# Side-chain replacements in a minibinder against an Agrococcus diphosphokinase

The binder covered a mostly helical surface of 2-amino-4-hydroxy-6-hydroxymethyldihydropteridine diphosphokinase from Agrococcus, where alanines, leucines and an isoleucine lay between charged residues. The 75-residue design faced it with its second and third helices. All structures and effects on binding described here were computed rather than measured.

Target sequence: MLREAEAVLSIGANLGDRAALVRRAIDLLDRAPGIRVTARSGLWESPAWKPDGADGAPDYVNAVAIVRTTLEPLALLHAVHAIEDALGRVRLERFGDRTMDVDVVAYDRVASDDPVLTLPHPRAHERQFVLQPWLELQPDAELPGHGGIAELAEYAHGDVWPYREARA

Starting binder sequence: DEIDEIIAILEKALKNTNDKNVVFIIMILIIEAYLERAKEREEEGEDDEVDEDIIKLIELYDKAYEVYEELKKQQ

Predicted complex (target, then binder):
């Protein structure tokens, strides 16, 4: 008997055609066996994470997608990784550079401390670039163990603003 | 061309072995071959073919993980 779950995915890109990469990743998720995208946010921009003090790193373009899936959490993670790897290979040439991230933020109400896939994502509650696009889609959503995402967004870190397409 | 032939050879080899360690190695090689083919097709503007390769990669990643987990249980 196949069971469907709802998952919240966060997608971000900071190199190349960032908006196209984010949109392409969501399109591929929708075409993947066992995954169906039921909602996708608008695009948002956020500052790049800078652990090494690298000034001038390109801003991220971010979105959230809500999916229905028959995949178990680890199988969903593998699908996400395949898309990350493929889009990094085909769109960008540089080894070692991270250019796209797809994260599993939540999978139904599952809570897990598995270091391979911690659910909910251990830092989603702190990240405006996750919470603001998610709030756009599901304002009443809750993050297991953390509470309502609207309240979390009041205290989350980081700047995020709507992405604006360059004029053609 | 050459990458298509490599994929065909590796997929045939996969069907002809039951040794889980060899199966896992062949799957990793197939994954790398598909990644390279997707890159070539992107450079040639073959967008639909790139997408098809990526969909196949999703299935391959999941299958490779299953084999890896079976190998861990045998340790």

Each candidate was made from the parent sequence, meaning the best design up to that point, and compared with it. Replacement positions refer to the binder.

## I to V at position 7 and I to L at position 55

Binder I7, in the first helix, had no steady target contact, while I55, in the third, rested against target R31 and P33. As for this pair, the binder ended up with about the same predicted binding, and the parent stayed. V7 remained uninvolved and L55 lay against target L28 and R31, apparently trading one hydrophobic contact for another.

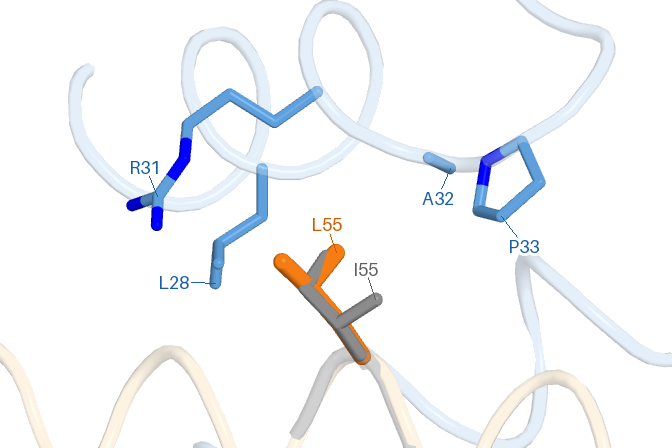
I to L at position 55 is shown near target L28, R31, A32 and P33, with the old side chain gray, the new one orange and target residues blue. Here and below, any dashes link polar atoms that lie close in one sampled model; the discussion ignores those that don't recur across predictions.

## Y to R at position 61

Binder Y61, in the third helix, lay against target H81, A82 and D85 and hydrogen-bonded to D85. In summary, arginine was a large predicted setback and was dropped. The binder could no longer be placed reliably, suggesting that a flexible, charged side chain was no substitute for the ring, even beside an aspartate.

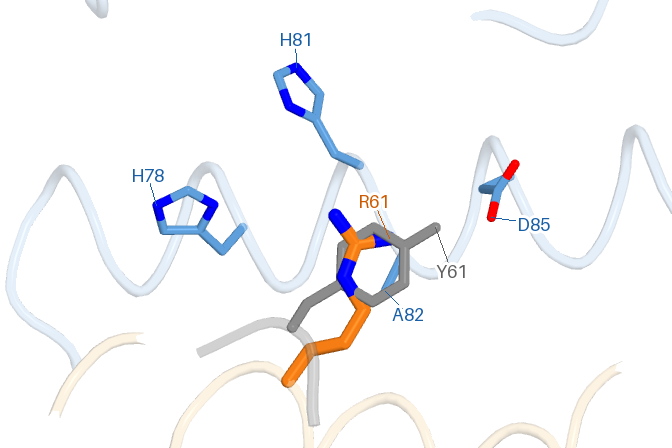
Y to R at position 61 is shown with target H78, H81, A82 and D85.

## D to E at position 48

Binder D48, near the start of the third helix, made no lasting target contact. In the model, glutamate appeared to leave the binder better at binding, and this candidate became the parent. E48 formed a salt bridge with target R31, probably because its extra methylene brought the charge within reach.

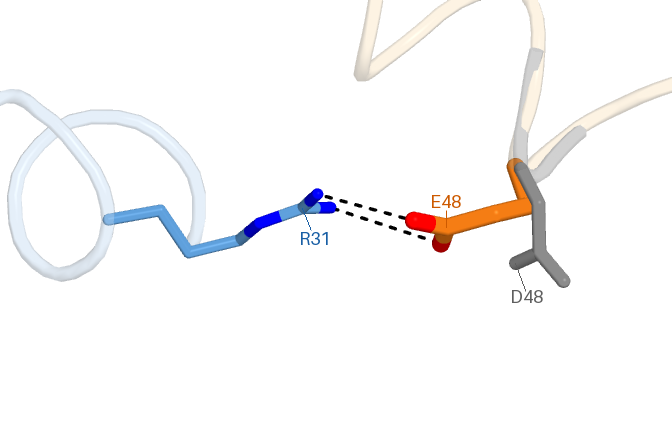
D to E at position 48 is shown with target R31.

## L to M at position 35

Binder L35, in the second helix, sat against target A86 and R89. With methionine in place, the binder was predicted to bind better, and the replacement was carried forward. M35 kept those neighbours and added target D85. Its longer, unbranched chain plausibly spread further over the surface.

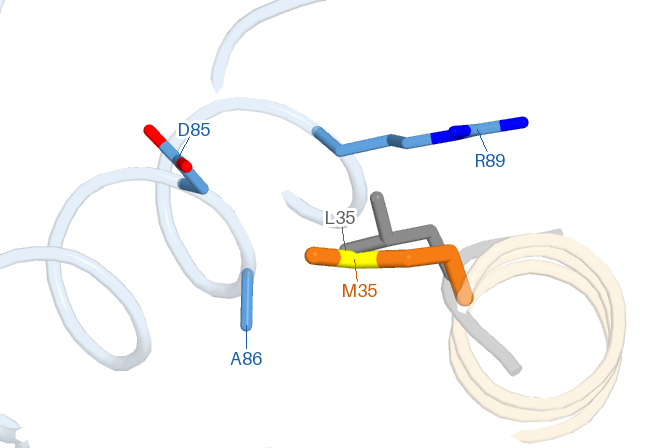
L to M at position 35 is shown with target D85, A86 and R89.

## I to L at position 58

Binder I58, midway along the third helix, nestled against target A79, A82 and I83. The leucine variant's computed affinity was far lower than the parent's, and it was discarded. No dependable binding arrangement emerged. Because the two residues are isomers, this site seemed to demand a particular shape as well as hydrophobicity.

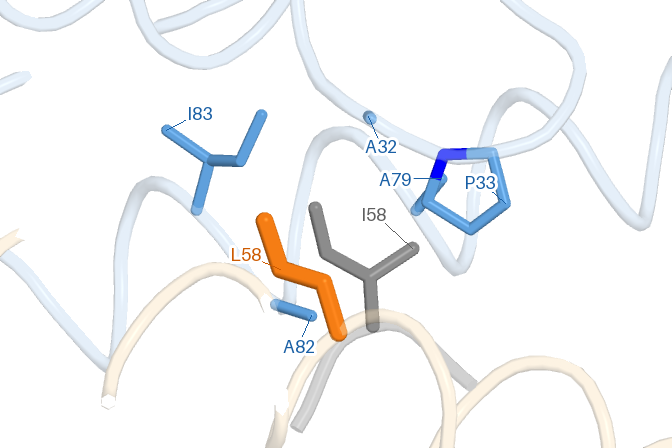
I to L at position 58 is shown with target A32, P33, A79, A82 and I83.

## E to D at position 42 and D to V at position 62

Binder E42, in the second helix, formed salt bridges with target R24 and R91 and lay against V90 and R91. Binder D62, in the third, only grazed target A75 and H78. Together the replacements rendered the binder far more potent in the prediction, and both entered the parent.

D42 held no steady contact, whereas V62 settled against target L71, A75 and A79. Binder Y61 also gained target H78, and binder Y65 gained target L74 and A75. Exchanging a carboxylate for a nonpolar group beside a hydrophobic patch may have let this end of the helix sit closer, but neither replacement was tested alone.

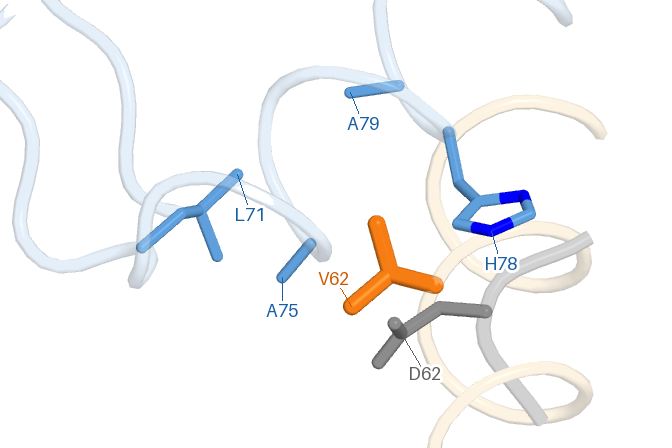
D to V at position 62 is shown with target L71, A75, H78 and A79.

## V to A at position 23 and K to A at position 73

Neither binder V23, in the second helix, nor K73, near the end of the third, touched the target consistently. With both alanines, modelled binding ended up about as before, and the parent was retained. The new residues were also outside the interface, which likely explained the indifference.

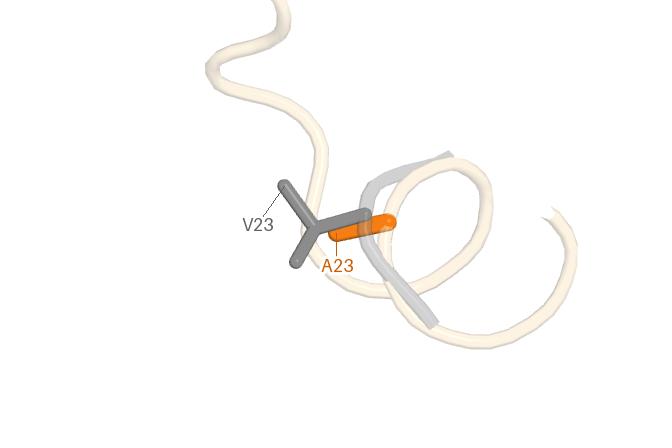
V to A at position 23 is shown, with no target residue close enough to draw.

## K to M at position 39 and I to V at position 58

In this parent, binder K39 in the second helix had no stable partner, while I58 contacted target A32, A79, A82 and I83. The pair amounted to a predicted setback and was not kept.

M39 reached target V90, but V58 lacked the contact with A32. Binder M35 gained target V90 and lost D85, binder L57 gained target A86, and binder Y61 lost target H78 and H81. The shorter valine may have underfilled its site and shifted the helix, although methionine could have contributed.

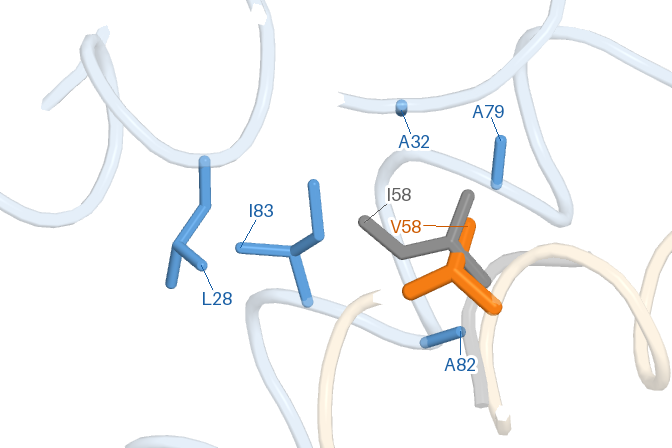
I to V at position 58 is shown with target L28, A32, A79, A82 and I83.

## I to E at position 58 and E to L at position 59

Binder I58 occupied the same nonpolar site, and its neighbour E59 brushed target P33. In the model, these replacements left the binder far worse at binding, so the parent stood. The complex had no trustworthy placement. Burying a charge among alanines and isoleucine was the likeliest cost, though the leucine's share was unknown.

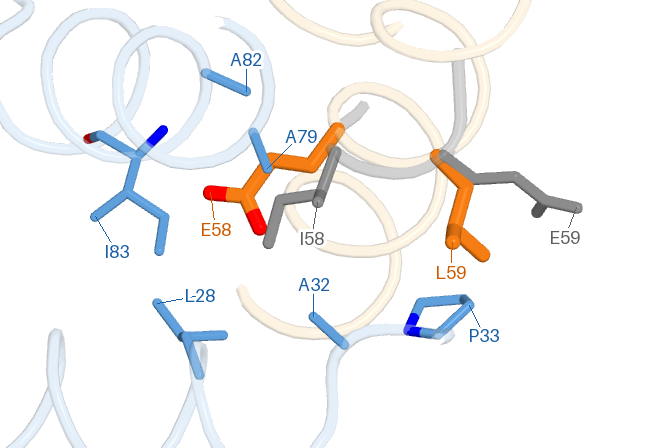
I to E at position 58 and E to L at position 59 are laid onto the parent's pose, with target L28, A32, P33, A79, A82 and I83.

## I to L at position 55 and E to D at position 59

Binder I55 now lay against target L28 and R31, and E59 skimmed target P33. With both replacements in place, the binder was expected to bind about the same, and neither was adopted. L55 kept the same partners and D59 rested on P33, so the chemistry at both positions changed little.

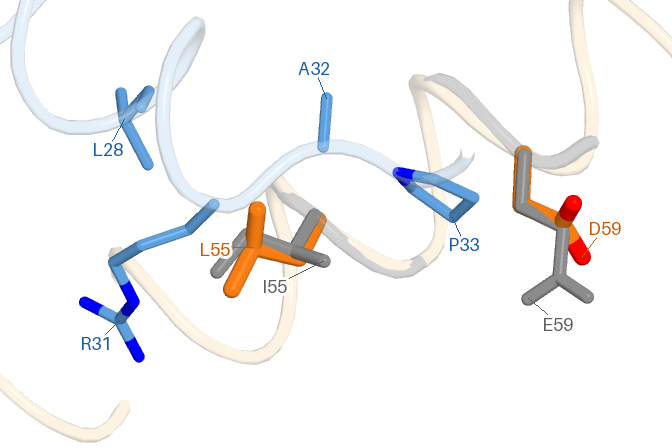
I to L at position 55 and E to D at position 59 are shown with target L28, R31, A32 and P33.

## I to L at position 55

Here binder I55, against target L28 and R31, was replaced alone. Predicted affinity was essentially that of the parent, which stayed. L55 preserved both contacts, and binder D42 gained a salt bridge with target R91. Unlike position 58, this position apparently accepted either branching pattern.

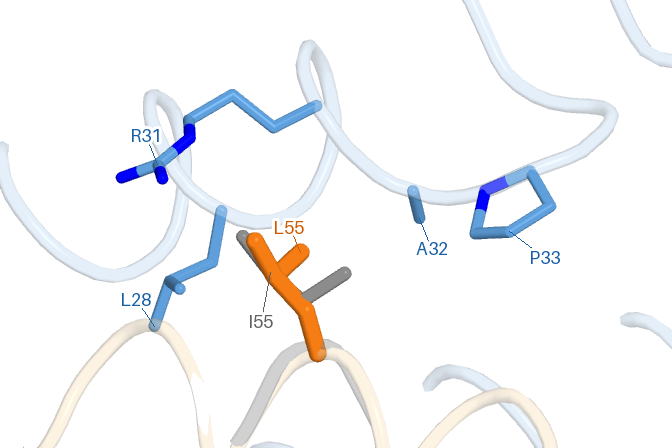
I to L at position 55 is shown with target L28, R31, A32 and P33.

## K to W at position 39 and L to I at position 57

Binder K39 lacked a regular contact, and L57, in the third helix, lightly touched target A82 and A86. The replacements rendered the binder neither more nor less potent in the model and were set aside.

W39 lay on target V90 and R94, and I57 only grazed A82. Binder D42 gained packing and a salt bridge with target R91, while binder V62 lost target A75. The added peripheral contacts may have been worth little, or may have been offset by that loss.

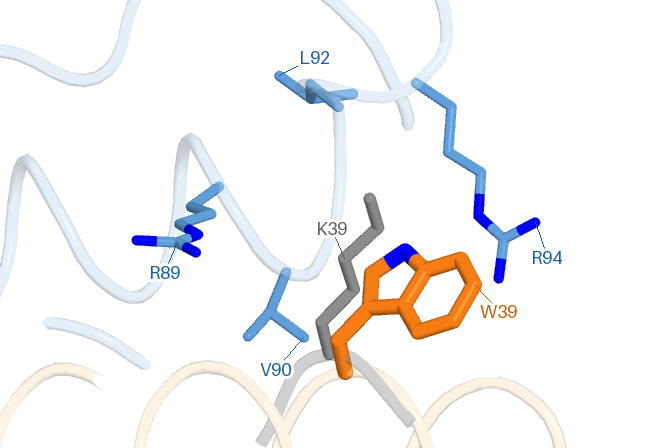
K to W at position 39 is shown with target R89, V90, L92 and R94.

## E to G at position 52 and V to M at position 62

Binder E52, in the third helix, made only glancing contact with target R31, while V62 sat against target L71, A75 and A79. This candidate ended up with weaker predicted binding and was dropped.

G52 had no steady contact, and M62 retained only target L71. Binder Y61 lost target H78 and binder Y65 lost target A75, although binder D42 again paired with target R91. Methionine may have been too long for the shallow patch, and glycine may have loosened the helix; the effects were not separated.

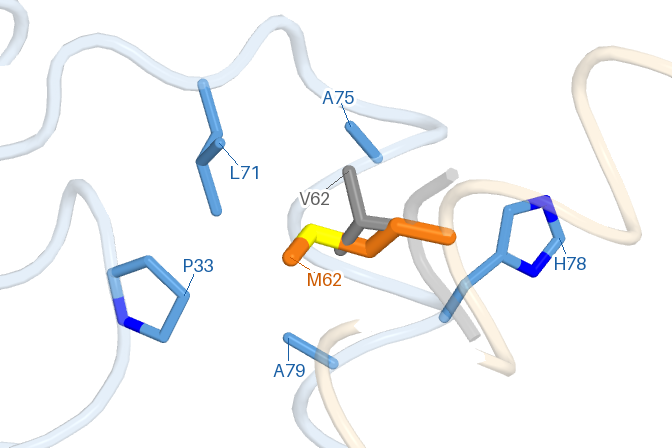
V to M at position 62 is shown with target P33, L71, A75, H78 and A79.

## E to D at position 59

Binder E59, at the fringe of target P33, was replaced alone. The computed result was a neutral change, leaving the parent in place. D59 lay against P33, but a proline offers an acidic side chain no charged partner, so little was probably at stake.

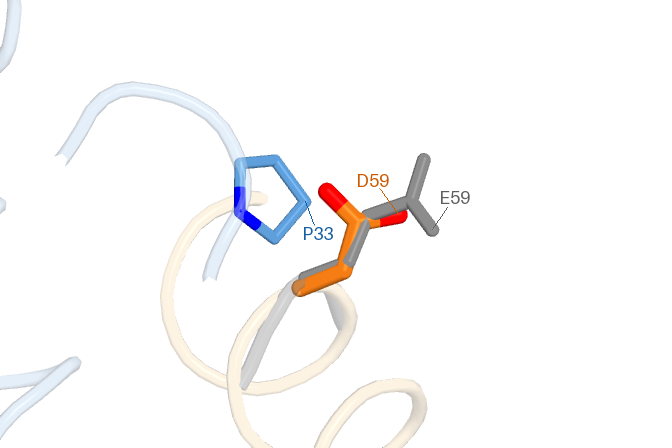
E to D at position 59 is shown with target P33.

## D to E at position 51 and Y to N at position 65

Both positions were in the third helix. Binder D51 formed a salt bridge with target R24 and touched L28, while Y65 covered target L74, A75 and H78. In the model, the pair appeared to leave the binder worse at binding, and it was not retained.

E51 bridged target R24 and R31 but no longer touched L28. N65 kept only H78, now with a hydrogen bond. Binder I55 lost target L28, and binder V62 lost target L71. The new polar contacts seemingly failed to repay the lost hydrophobic packing, though neither replacement could be singled out.

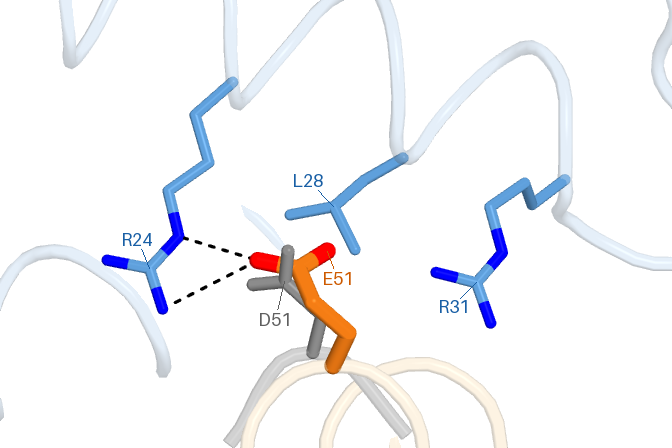
D to E at position 51 is shown with target R24, L28 and R31.

## Y to F at position 61

Binder Y61 lay against target H78, H81, A82 and D85 and hydrogen-bonded to D85. With phenylalanine in place, the binder was predicted to bind worse, and tyrosine stayed. F61 kept H78, H81 and A82 but lost D85. Taken with the arginine result, this suggested that both the ring and its hydroxyl mattered.

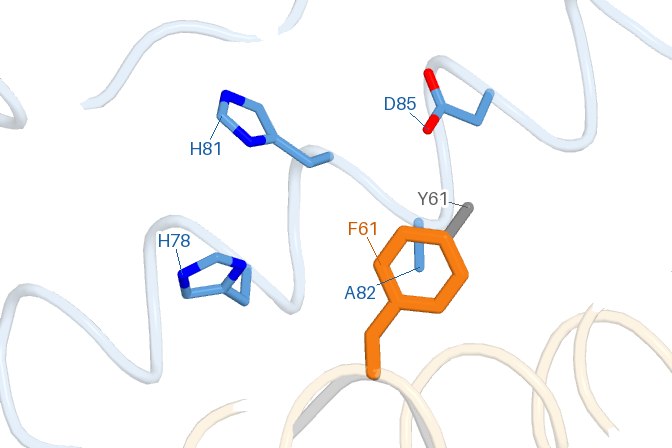
Y to F at position 61 is shown with target H78, H81, A82 and D85.

## The resulting design

The best design carried L to M at position 35, E to D at position 42, D to E at position 48 and D to V at position 62. Its interface was confidently modelled, and its predicted binding was far better than that of the starting binder.

Final binder sequence: DEIDEIIAILEKALKNTNDKNVVFIIMILIIEAYMERAKERDEEGEDEEVDEDIIKLIELYVKAYEVYEELKKQQ

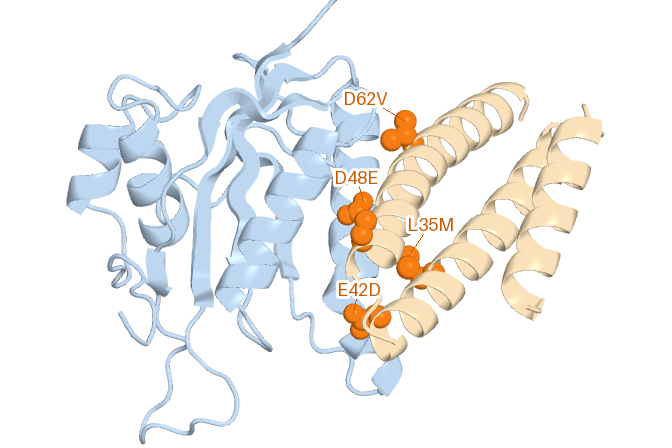
The whole final complex is shown with the target pale blue, the binder pale orange and the side chains that differ from the start as orange spheres.

## What this target wanted from a binder

The predictions favored a closely fitted hydrophobic stripe along the binder's third helix. Its centre was isoleucine at position 58, against target A32, A79, A82 and I83, and tyrosine at position 61, lying along target H78, H81 and A82 and hydrogen-bonding to D85. Binder I54 covered target L28, A86 and L87, and position 55 accepted isoleucine or leucine. Compact valine at position 62 and aromatic tyrosine at position 65 extended the stripe toward target L71, L74 and A75, although their support came from paired replacements.

At the edges, the predictions favored methionine at position 35, across target D85, A86 and R89, and glutamate at position 48, long enough to reach target R31. Binder D51 and the backbone of binder D47 engaged target R24.

The model disfavored every alternative tried at positions 58 and 61, even conservative ones. Candidates with a longer side chain at position 62 or a small polar one at position 65 also fared worse. Extra contacts around target V90, R91 and R94 brought no evident predicted gain, and never made up for disturbed packing along the third helix.